Biochemist: How does a small helical binder cover a site that mixes greasy leucines and aromatic rings with histidines, arginines and small polar side chains? The target is bacterial 5-hydroxyisourate hydrolase.

Target sequence: MTTQTSVSTHILDTSTGRPAPGVPVTLSARGGGDWTVLGSSVTDADGRCRDLPPLPEGTGRVRLDFATEAYLTRDGAAPAFFPEVTVAFAVVPGEHYHVPLLLNPFGYSVYRGS

Starting 63-residue minibinder: QSLAEFVVEQFQAIFRREGKTKKRREEIMEAFDGTVDFILEDGDATEEEVRNGKKAFRDFVSQ

Backbone model:
């Protein structure tokens, strides 16, 4: 293992100002023109995924898929306008990419964190 | 533009659009505070940026 690139995420519900627990998150890498699922996780009580796998050597593009429907429709809330959120981004070897999601029923923001 | 400044702008827009009742205004202010605290705890904003953002949003709301 000469290089290791890794990805983490953290979800905040901006309609409440609190973390979004229980959201399934899938990490995929692009290779050979297709996306390959590397693994998945579920956000914990702090809204974090702690066990996303490291990226294969040579990976230059990744995708996070947030399965947001169950969270956004909890407690009988209105139907989810964003039942899923998909974010693809570029990576270089040997760096960590923290990519939080700020989520509410009618909008979201994604950015590269620290 | 810092992430804290971005959050302030987003919440100003929400406040203009939805801040019609006292209850809704209070909910938006609480959500704003939680959001800036989140980016502080995550290391994506400094304490100074968060203080400035909170002041800017409170000043906006009081107009």
């Amino acid at each position: 293992m000469t290089t290791q690139t890794s990805v983490s995420t953290h979800i905040l519900d901006t309609s409440t100002g609190r973390p979004a627990p229980g959201v399934p998150v899938t990490l995929s890498a692009r290779g050979g023109g297709d996306w390959t699922v590397l693994g998945s996780s579920v956000t914990d009580a702090d809204g974090r995924c702690r066990d996303l796998p490291p990226l294969p050597e040579g990976t230059g593009r990744v995708r996070l898929d947030f399965a947001t429907e169950a969270y956004l429709t909890r407690d009988g809330a209105a139907p989810a306008f964003f039942p899923e959120v998909t974010v693809a981004f570029a990576v270089v070897p040997g760096e960590h990419y923290h990519v939080p999601l700020l989520l509410n029923p009618f909008g979201y923001s994604v950015y590269r964190g620290s | 533009q810092s992430l804290a400044e971005f959050v302030v702008e987003q919440f100003q827009a929400i406040f203009r659009r939805e801040g019609k009742t006292k209850k809704r205004r209070e909910e938006i202010m609480e959500a704003f505070d939680g959001t800036v605290d989140f980016i502080l705890e995550d290391g994506d904003a400094t304490e100074e940026e968060v203080r400035n953002g909170k002041k800017a949003f409170r000043d906006f709301v009081s107009q």

Structural biologist: It has to bury nonpolar surface while finding partners for the polar groups it shields from water. All structures and binding outcomes here are computed predictions, with no experimental measurement behind them.

Biochemist: The starting design is our baseline. Binder Thr35, in helix 2, rests on target Leu12. Is the T35I variant worse at binding?

Structural biologist: Yes, it is predicted to be worse. Isoleucine reaches target Leu12, Thr14 and Gly17, but the binder shifts, and its Phe38 leaves target Ile11 and Leu102. That rearrangement may cost more than the added packing returns.

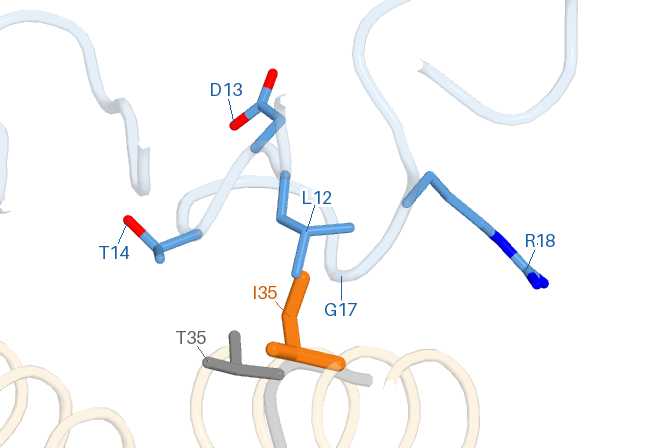
T35I near target Leu12, Thr14 and Gly17, with the old side chain gray, the new one orange and target residues blue. Dashes in these pictures mark polar contacts in a single prediction; the text goes by what most predictions agree on, which may be fewer bonds.

Biochemist: Binder Leu3 touches target Tyr111, and binder Phe38 covers target His10, Ile11, Leu12, Pro100 and Leu102. Tell me if L3I+F38Y compromises binding.

Structural biologist: It doesn't; predicted binding is far stronger, and this becomes the baseline. Ile3 keeps its partner, while Tyr38 lies against target His10, Leu12 and Pro19. Binder Gln10, Phe11 and Arg17 gain contacts with target Ser109, Thr14 and Phe106, respectively. Helix 1 seems better seated, though neither mutation can be credited alone.

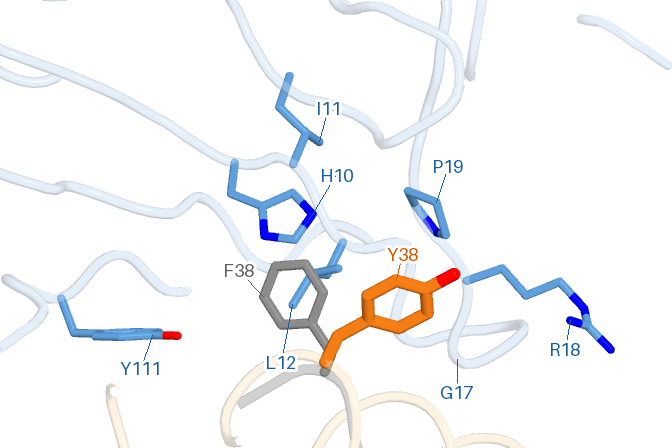
F38Y beside target His10, Leu12 and Pro19.

Biochemist: Binder Arg17 leans on target Phe106. Binder Asp44, in a loop, meets target Tyr111 and Gly113 and hydrogen-bonds to the Ser114 backbone. Would R17W+D44S strengthen the grip?

Structural biologist: No, the predicted grip is far weaker, with no reliable placement of the binder. Disturbing either set of contacts could be responsible.

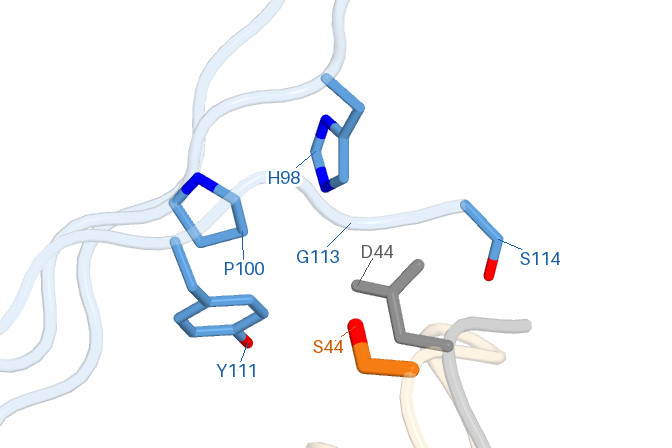
D44S near target Tyr111, Gly113 and Ser114.

Biochemist: Binder Glu18 grazes target Phe106, and binder Ala31 sits against target Thr16. Is E18N+A31M worse than the baseline?

Structural biologist: Yes, far worse in the prediction, and the binding arrangement is uncertain. Methionine may be too long for alanine's space, but this trial doesn't separate the mutations.

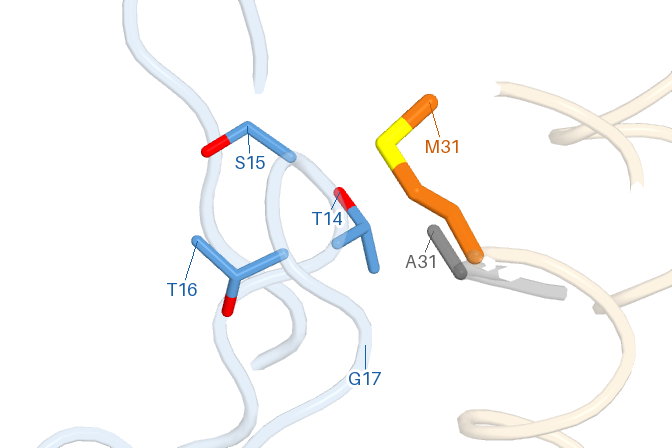
A31M near target Ser15 and Thr16.

Biochemist: Binder Gln10 hydrogen-bonds to target Ser109, while binder Arg24 just reaches target Ser15. Tell me if Q10M+R24Y compromises binding.

Structural biologist: No, predicted binding is about the same, so the baseline stays. Met10 settles against target Thr14 and Leu102, and Tyr24 finds no lasting partner. New packing may offset the lost hydrogen bond.

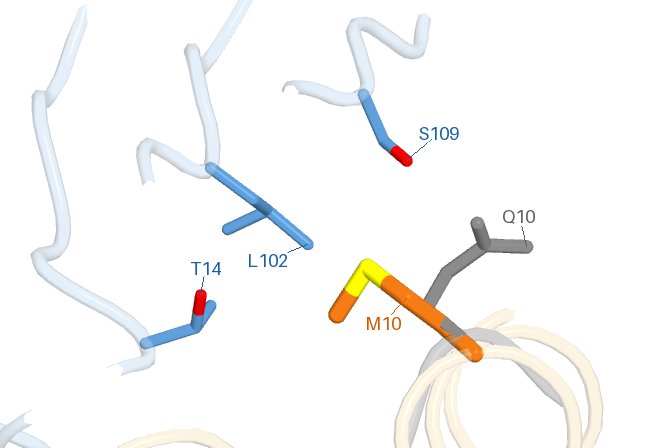
Q10M among target Thr14, Leu102 and Ser109.

Biochemist: Binder Gly34 skims target Gly17, and binder Thr35 now only brushes the patch around target Leu12. Would G34H+T35W strengthen the grip?

Structural biologist: No, the modelled grip weakens greatly. His34 makes little contact, while Trp35 spreads across target His10, Leu12, Pro100 and Leu102 and hydrogen-bonds to Tyr111. The binder shifts, and its Arg17, Ala31 and Tyr38 lose contacts, suggesting that the added bulk pries it out of position.

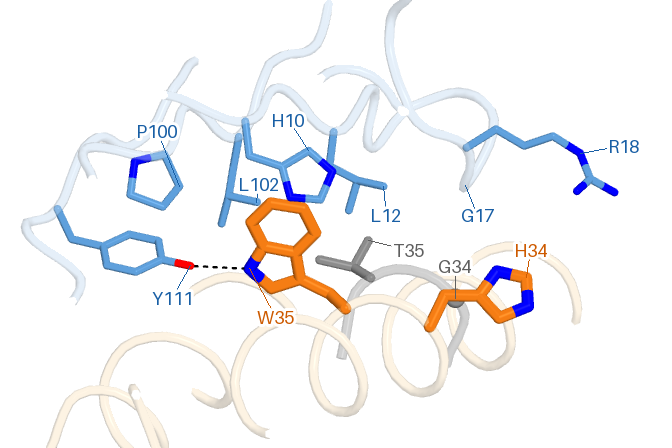
G34H+T35W with target Leu12, Gly17, Leu102 and Tyr111.

Biochemist: Binder Glu41 lies just within reach of target Arg48. Is E41H worse at binding?

Structural biologist: Yes, it is predicted to be far worse. Histidine's contact with that arginine is similarly faint. The likely loss is the negative charge, which can attract arginine without close packing.

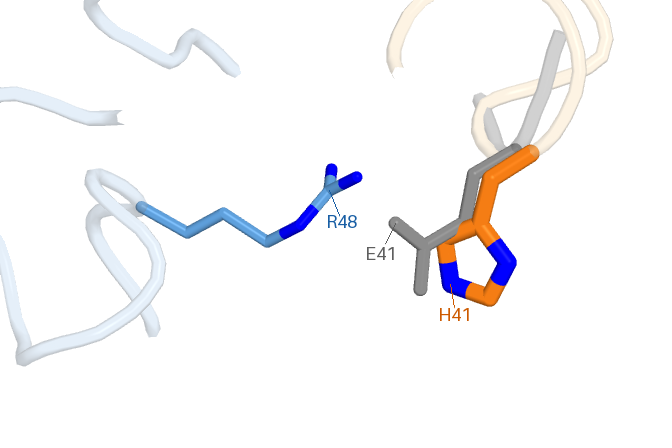
E41H beside target Arg48.

Biochemist: Binder Ile14, in helix 1, lightly touches target Thr14 and Asn104. Tell me if I14M compromises binding.

Structural biologist: Yes, predicted binding suffers badly. Methionine makes the same light contacts, and binder Arg17 loses target Phe106. Isoleucine's compact, branched shape may help seat this helix.

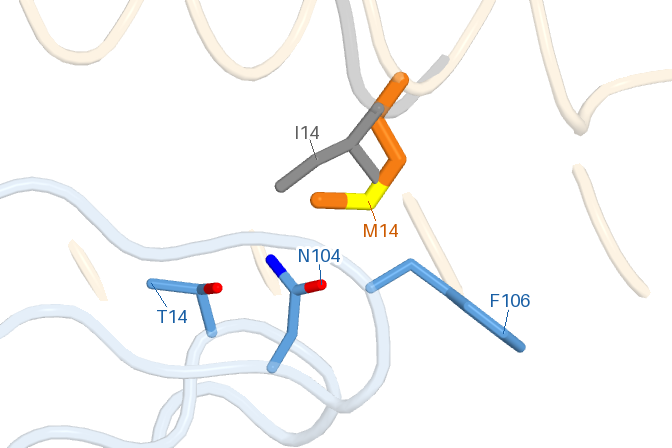
I14M near target Thr14, Asn104 and Phe106.

Biochemist: Binder Glu18 and Gly43 make glancing contact with target Phe106 and Ser114, respectively. Would E18W+G43H strengthen the grip?

Structural biologist: No, the computed grip is far weaker. Trp18 does lie against target Phe106, and the His43 backbone hydrogen-bonds to target Ser114, so the contacts don't explain the result.

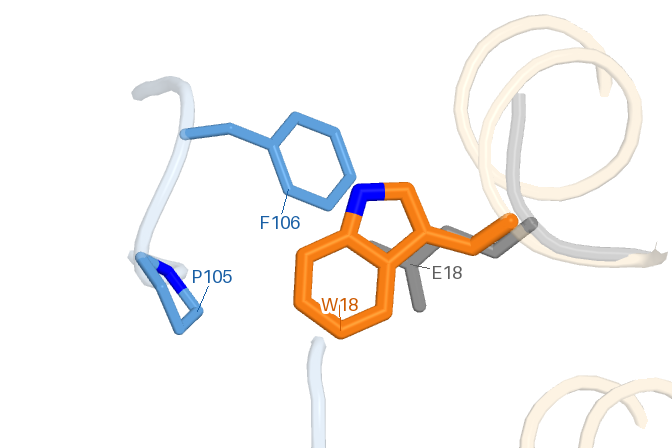
E18W beside target Pro105 and Phe106.

Biochemist: Binder Ile14 grazes target Thr14 and Asn104, as binder Gly34 does target Gly17. Is I14F+G34T worse than the baseline?

Structural biologist: Yes, predicted binding is far worse. Phe14 meets target Ser15, and Thr34 presses on target Gly17. Either the ring fits poorly or threonine's branching may strain helix 2; the trial cannot distinguish them.

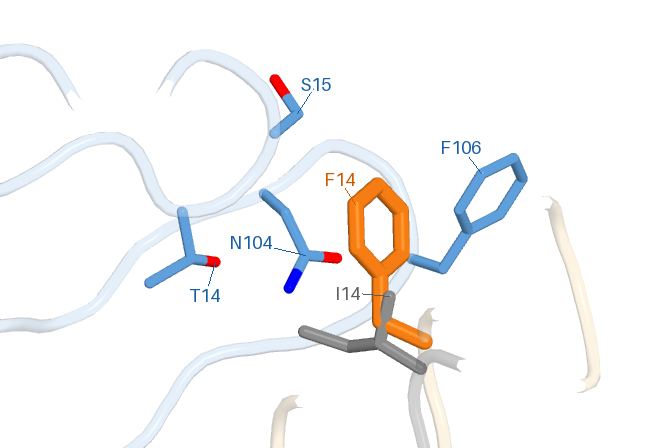
I14F near target Thr14, Ser15 and Asn104.

Biochemist: Binder Phe11 rests on target Thr14, and binder Tyr38 on target His10, Leu12 and Pro19. Tell me if F11Y+Y38W compromises binding.

Structural biologist: Yes, severely, according to the prediction. Tyr11 hydrogen-bonds to the target's Thr14 backbone, and Trp38 to target His10. However, the Pro19 contact disappears, as does binder Gln10's bond to target Ser109. The new bonds apparently don't repay the altered fit.

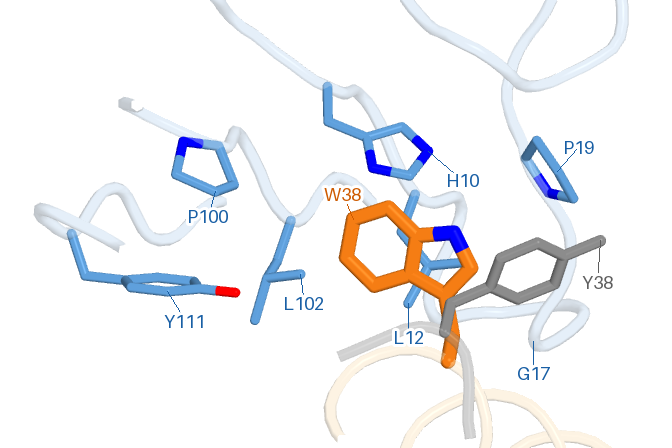
Y38W with target His10, Leu12 and Pro19.

Biochemist: Would F11Q alone, replacing the ring against target Thr14, strengthen the grip?

Structural biologist: No, it greatly weakens the predicted grip. Gln11 still touches that threonine and bonds to its backbone. As with tyrosine, a polar group here may gain too little to compensate for leaving water.

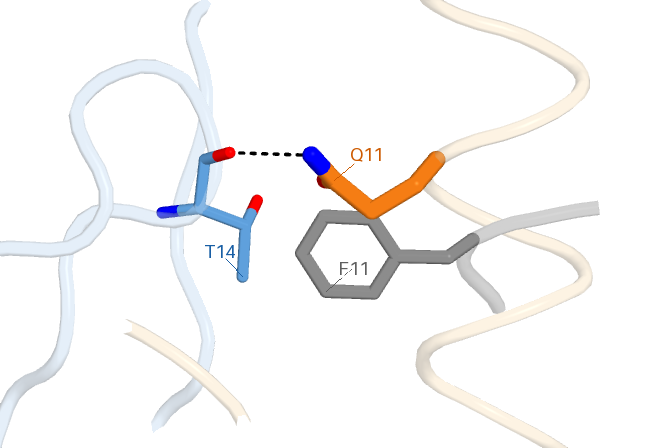
F11Q beside target Thr14.

Biochemist: Binder Ala31 nestles against target Thr16. Is A31L worse at binding?

Structural biologist: Yes, far worse as modelled, and no dependable complex emerges. Together with the methionine variant, this suggests there is room only for a small side chain.

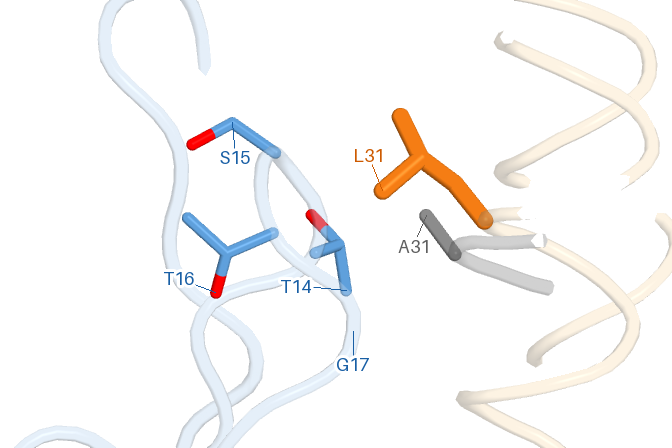
A31L near target Thr14, Ser15 and Thr16.

Biochemist: Tell me if E41Y, at the binder glutamate skirting target Arg48, compromises binding.

Structural biologist: Yes, predicted binding falls sharply. Tyrosine hardly engages the arginine. Both ring replacements remove the acid, which supports charge as the useful property.

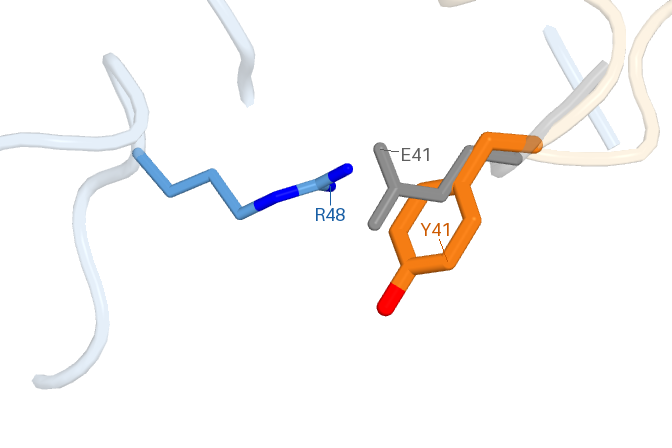
E41Y beside target Arg48.

Biochemist: Binder Asp42 hydrogen-bonds to target His10 and His98 and forms a salt bridge with target Arg48. Would D42Q strengthen the grip?

Structural biologist: No, the expected grip is far weaker, and the binder has no convincing placement. Glutamine is longer and neutral, so it probably cannot reproduce that polar network.

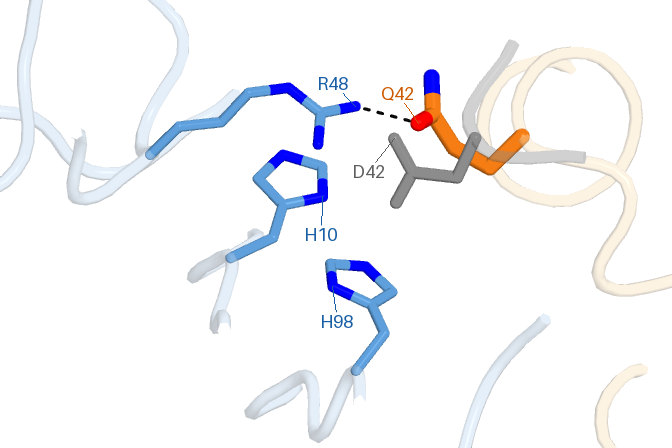
D42Q among target His10, Arg48 and His98.

Biochemist: Binder Ile3 and Arg17 lie against target Tyr111 and Phe106, respectively. Is I3D+R17I worse than the baseline?

Structural biologist: Yes, it is predicted to be far worse, with the complex left uncertain. Aspartate is a poor partner for an aromatic face, and isoleucine lacks arginine's reach; either could contribute.

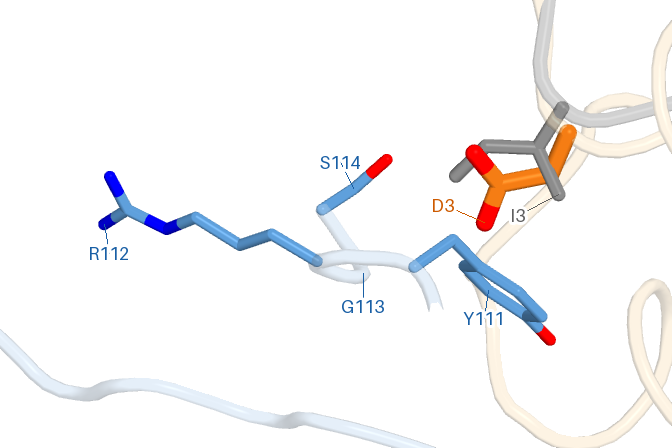
I3D, with the variant overlaid on the earlier design's pose, near target Tyr111 and Arg112.

Biochemist: In this baseline, binder Thr35 only skims target Leu12, Asp13, Thr14, Gly17 and Leu102. Tell me if T35I compromises binding here.

Structural biologist: It doesn't; it strengthens predicted binding and joins the baseline. Ile35 contacts target Leu12, Thr14 and Gly17, just as in the first trial, but now the binder stays in place. L3I+F38Y seems to have created a setting where this packing comes without losses elsewhere.

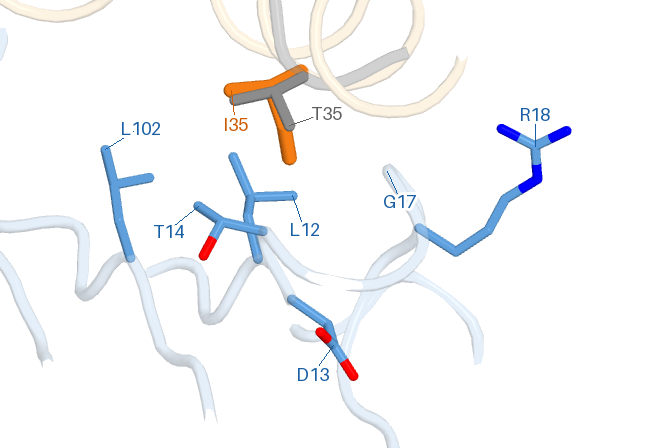
T35I with target Leu12, Thr14, Gly17 and Leu102.

Biochemist: Binder Met29 has no consistent target partner, and binder Gly34 brushes target Gly17. Would M29L+G34N strengthen the grip?

Structural biologist: Yes, the predicted grip strengthens, and both mutations are carried forward. Leu29 still has no steady partner, while Asn34 fits against target Gly17. Binder Arg24 gains a bond to the target's Ser15 backbone, though binder Ala31 and Ile35 lose target Thr16 and Thr14, respectively. Replacing flexible glycine may steady the helix, but leucine could also contribute.

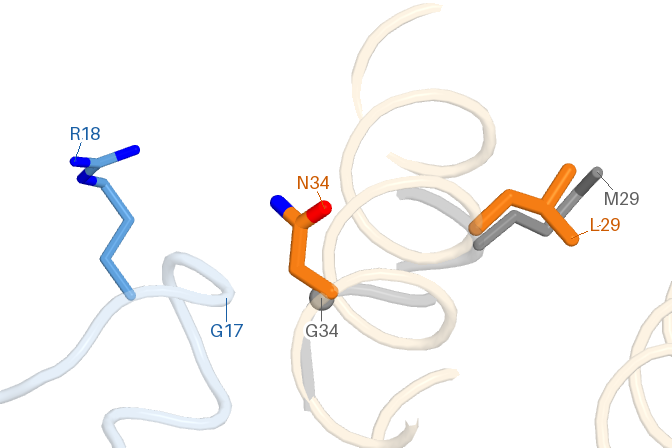
M29L+G34N with target Gly17 and Arg18.

Biochemist: Binder Ile3 rests on target Tyr111, and binder Glu18 grazes target Ser15 and Phe106. Is I3M+E18N worse at binding?

Structural biologist: Yes, it is predicted to be worse, so the baseline stands. Met3 retains target Tyr111, and Asn18 still grazes target Phe106. Binder Arg24 loses its backbone bond to target Ser15, which may explain part of the decline.

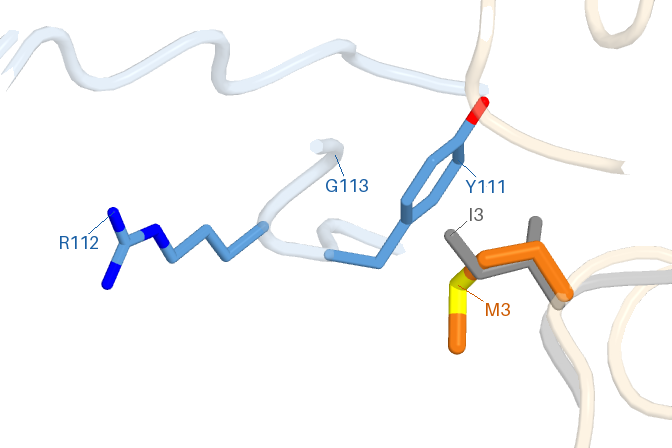
I3M near target Tyr111, Arg112 and Gly113.

Biochemist: Which design is best overall?

Structural biologist: The one carrying L3I+M29L+G34N+T35I+F38Y. It is predicted to bind far better than the start, with a confidently modelled interface.

Final sequence: QSIAEFVVEQFQAIFRREGKTKKRREEILEAFDNIVDYILEDGDATEEEVRNGKKAFRDFVSQ

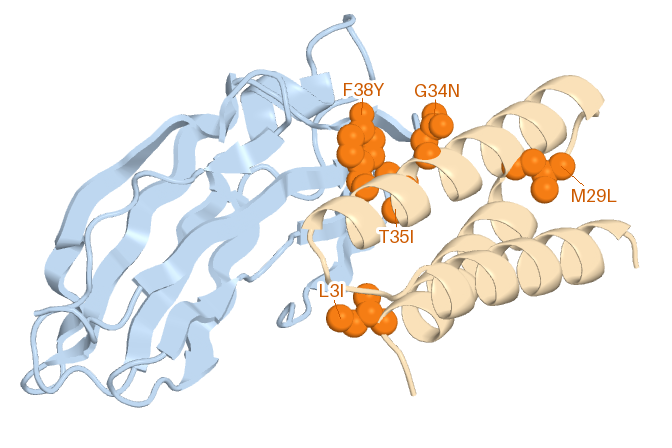
The final complex, with the target pale blue, the binder pale orange and side chains differing from the start as orange spheres.

Biochemist: So what does this target want from a binder?

Structural biologist: The predictions favor acids beside a closely fitted nonpolar patch. On helix 2, binder Asp42 engages target His10, His98 and Arg48, and binder Glu41 also pairs with that arginine in the final design. Binder Tyr38 covers target His10, Leu12 and Pro19. Binder Ile35 adds packing, though it helps only once L3I+F38Y is present, and Asn34 is accommodated against target Gly17.

On helix 1, they favor nonpolar side chains: binder Ile3 and Phe6 against target Tyr111, and binder Phe11 and Ile14 against target Thr14. Binder Arg17 reaches target Phe106. Hydrogen bonds run from binder Gln10 to target Ser109, from binder Arg24 to target Ser15, and from the binder's Gly43 and Asp44 to target Ser114.

They disfavor removing the acids at binder positions 41 and 42, enlarging Ala31, making Phe11 polar or reshaping Ile14. Every variant that introduces tryptophan also fares far worse, although each carries another mutation. Above all, the predictions favor a good fit across the whole interface over extra contacts at any single position.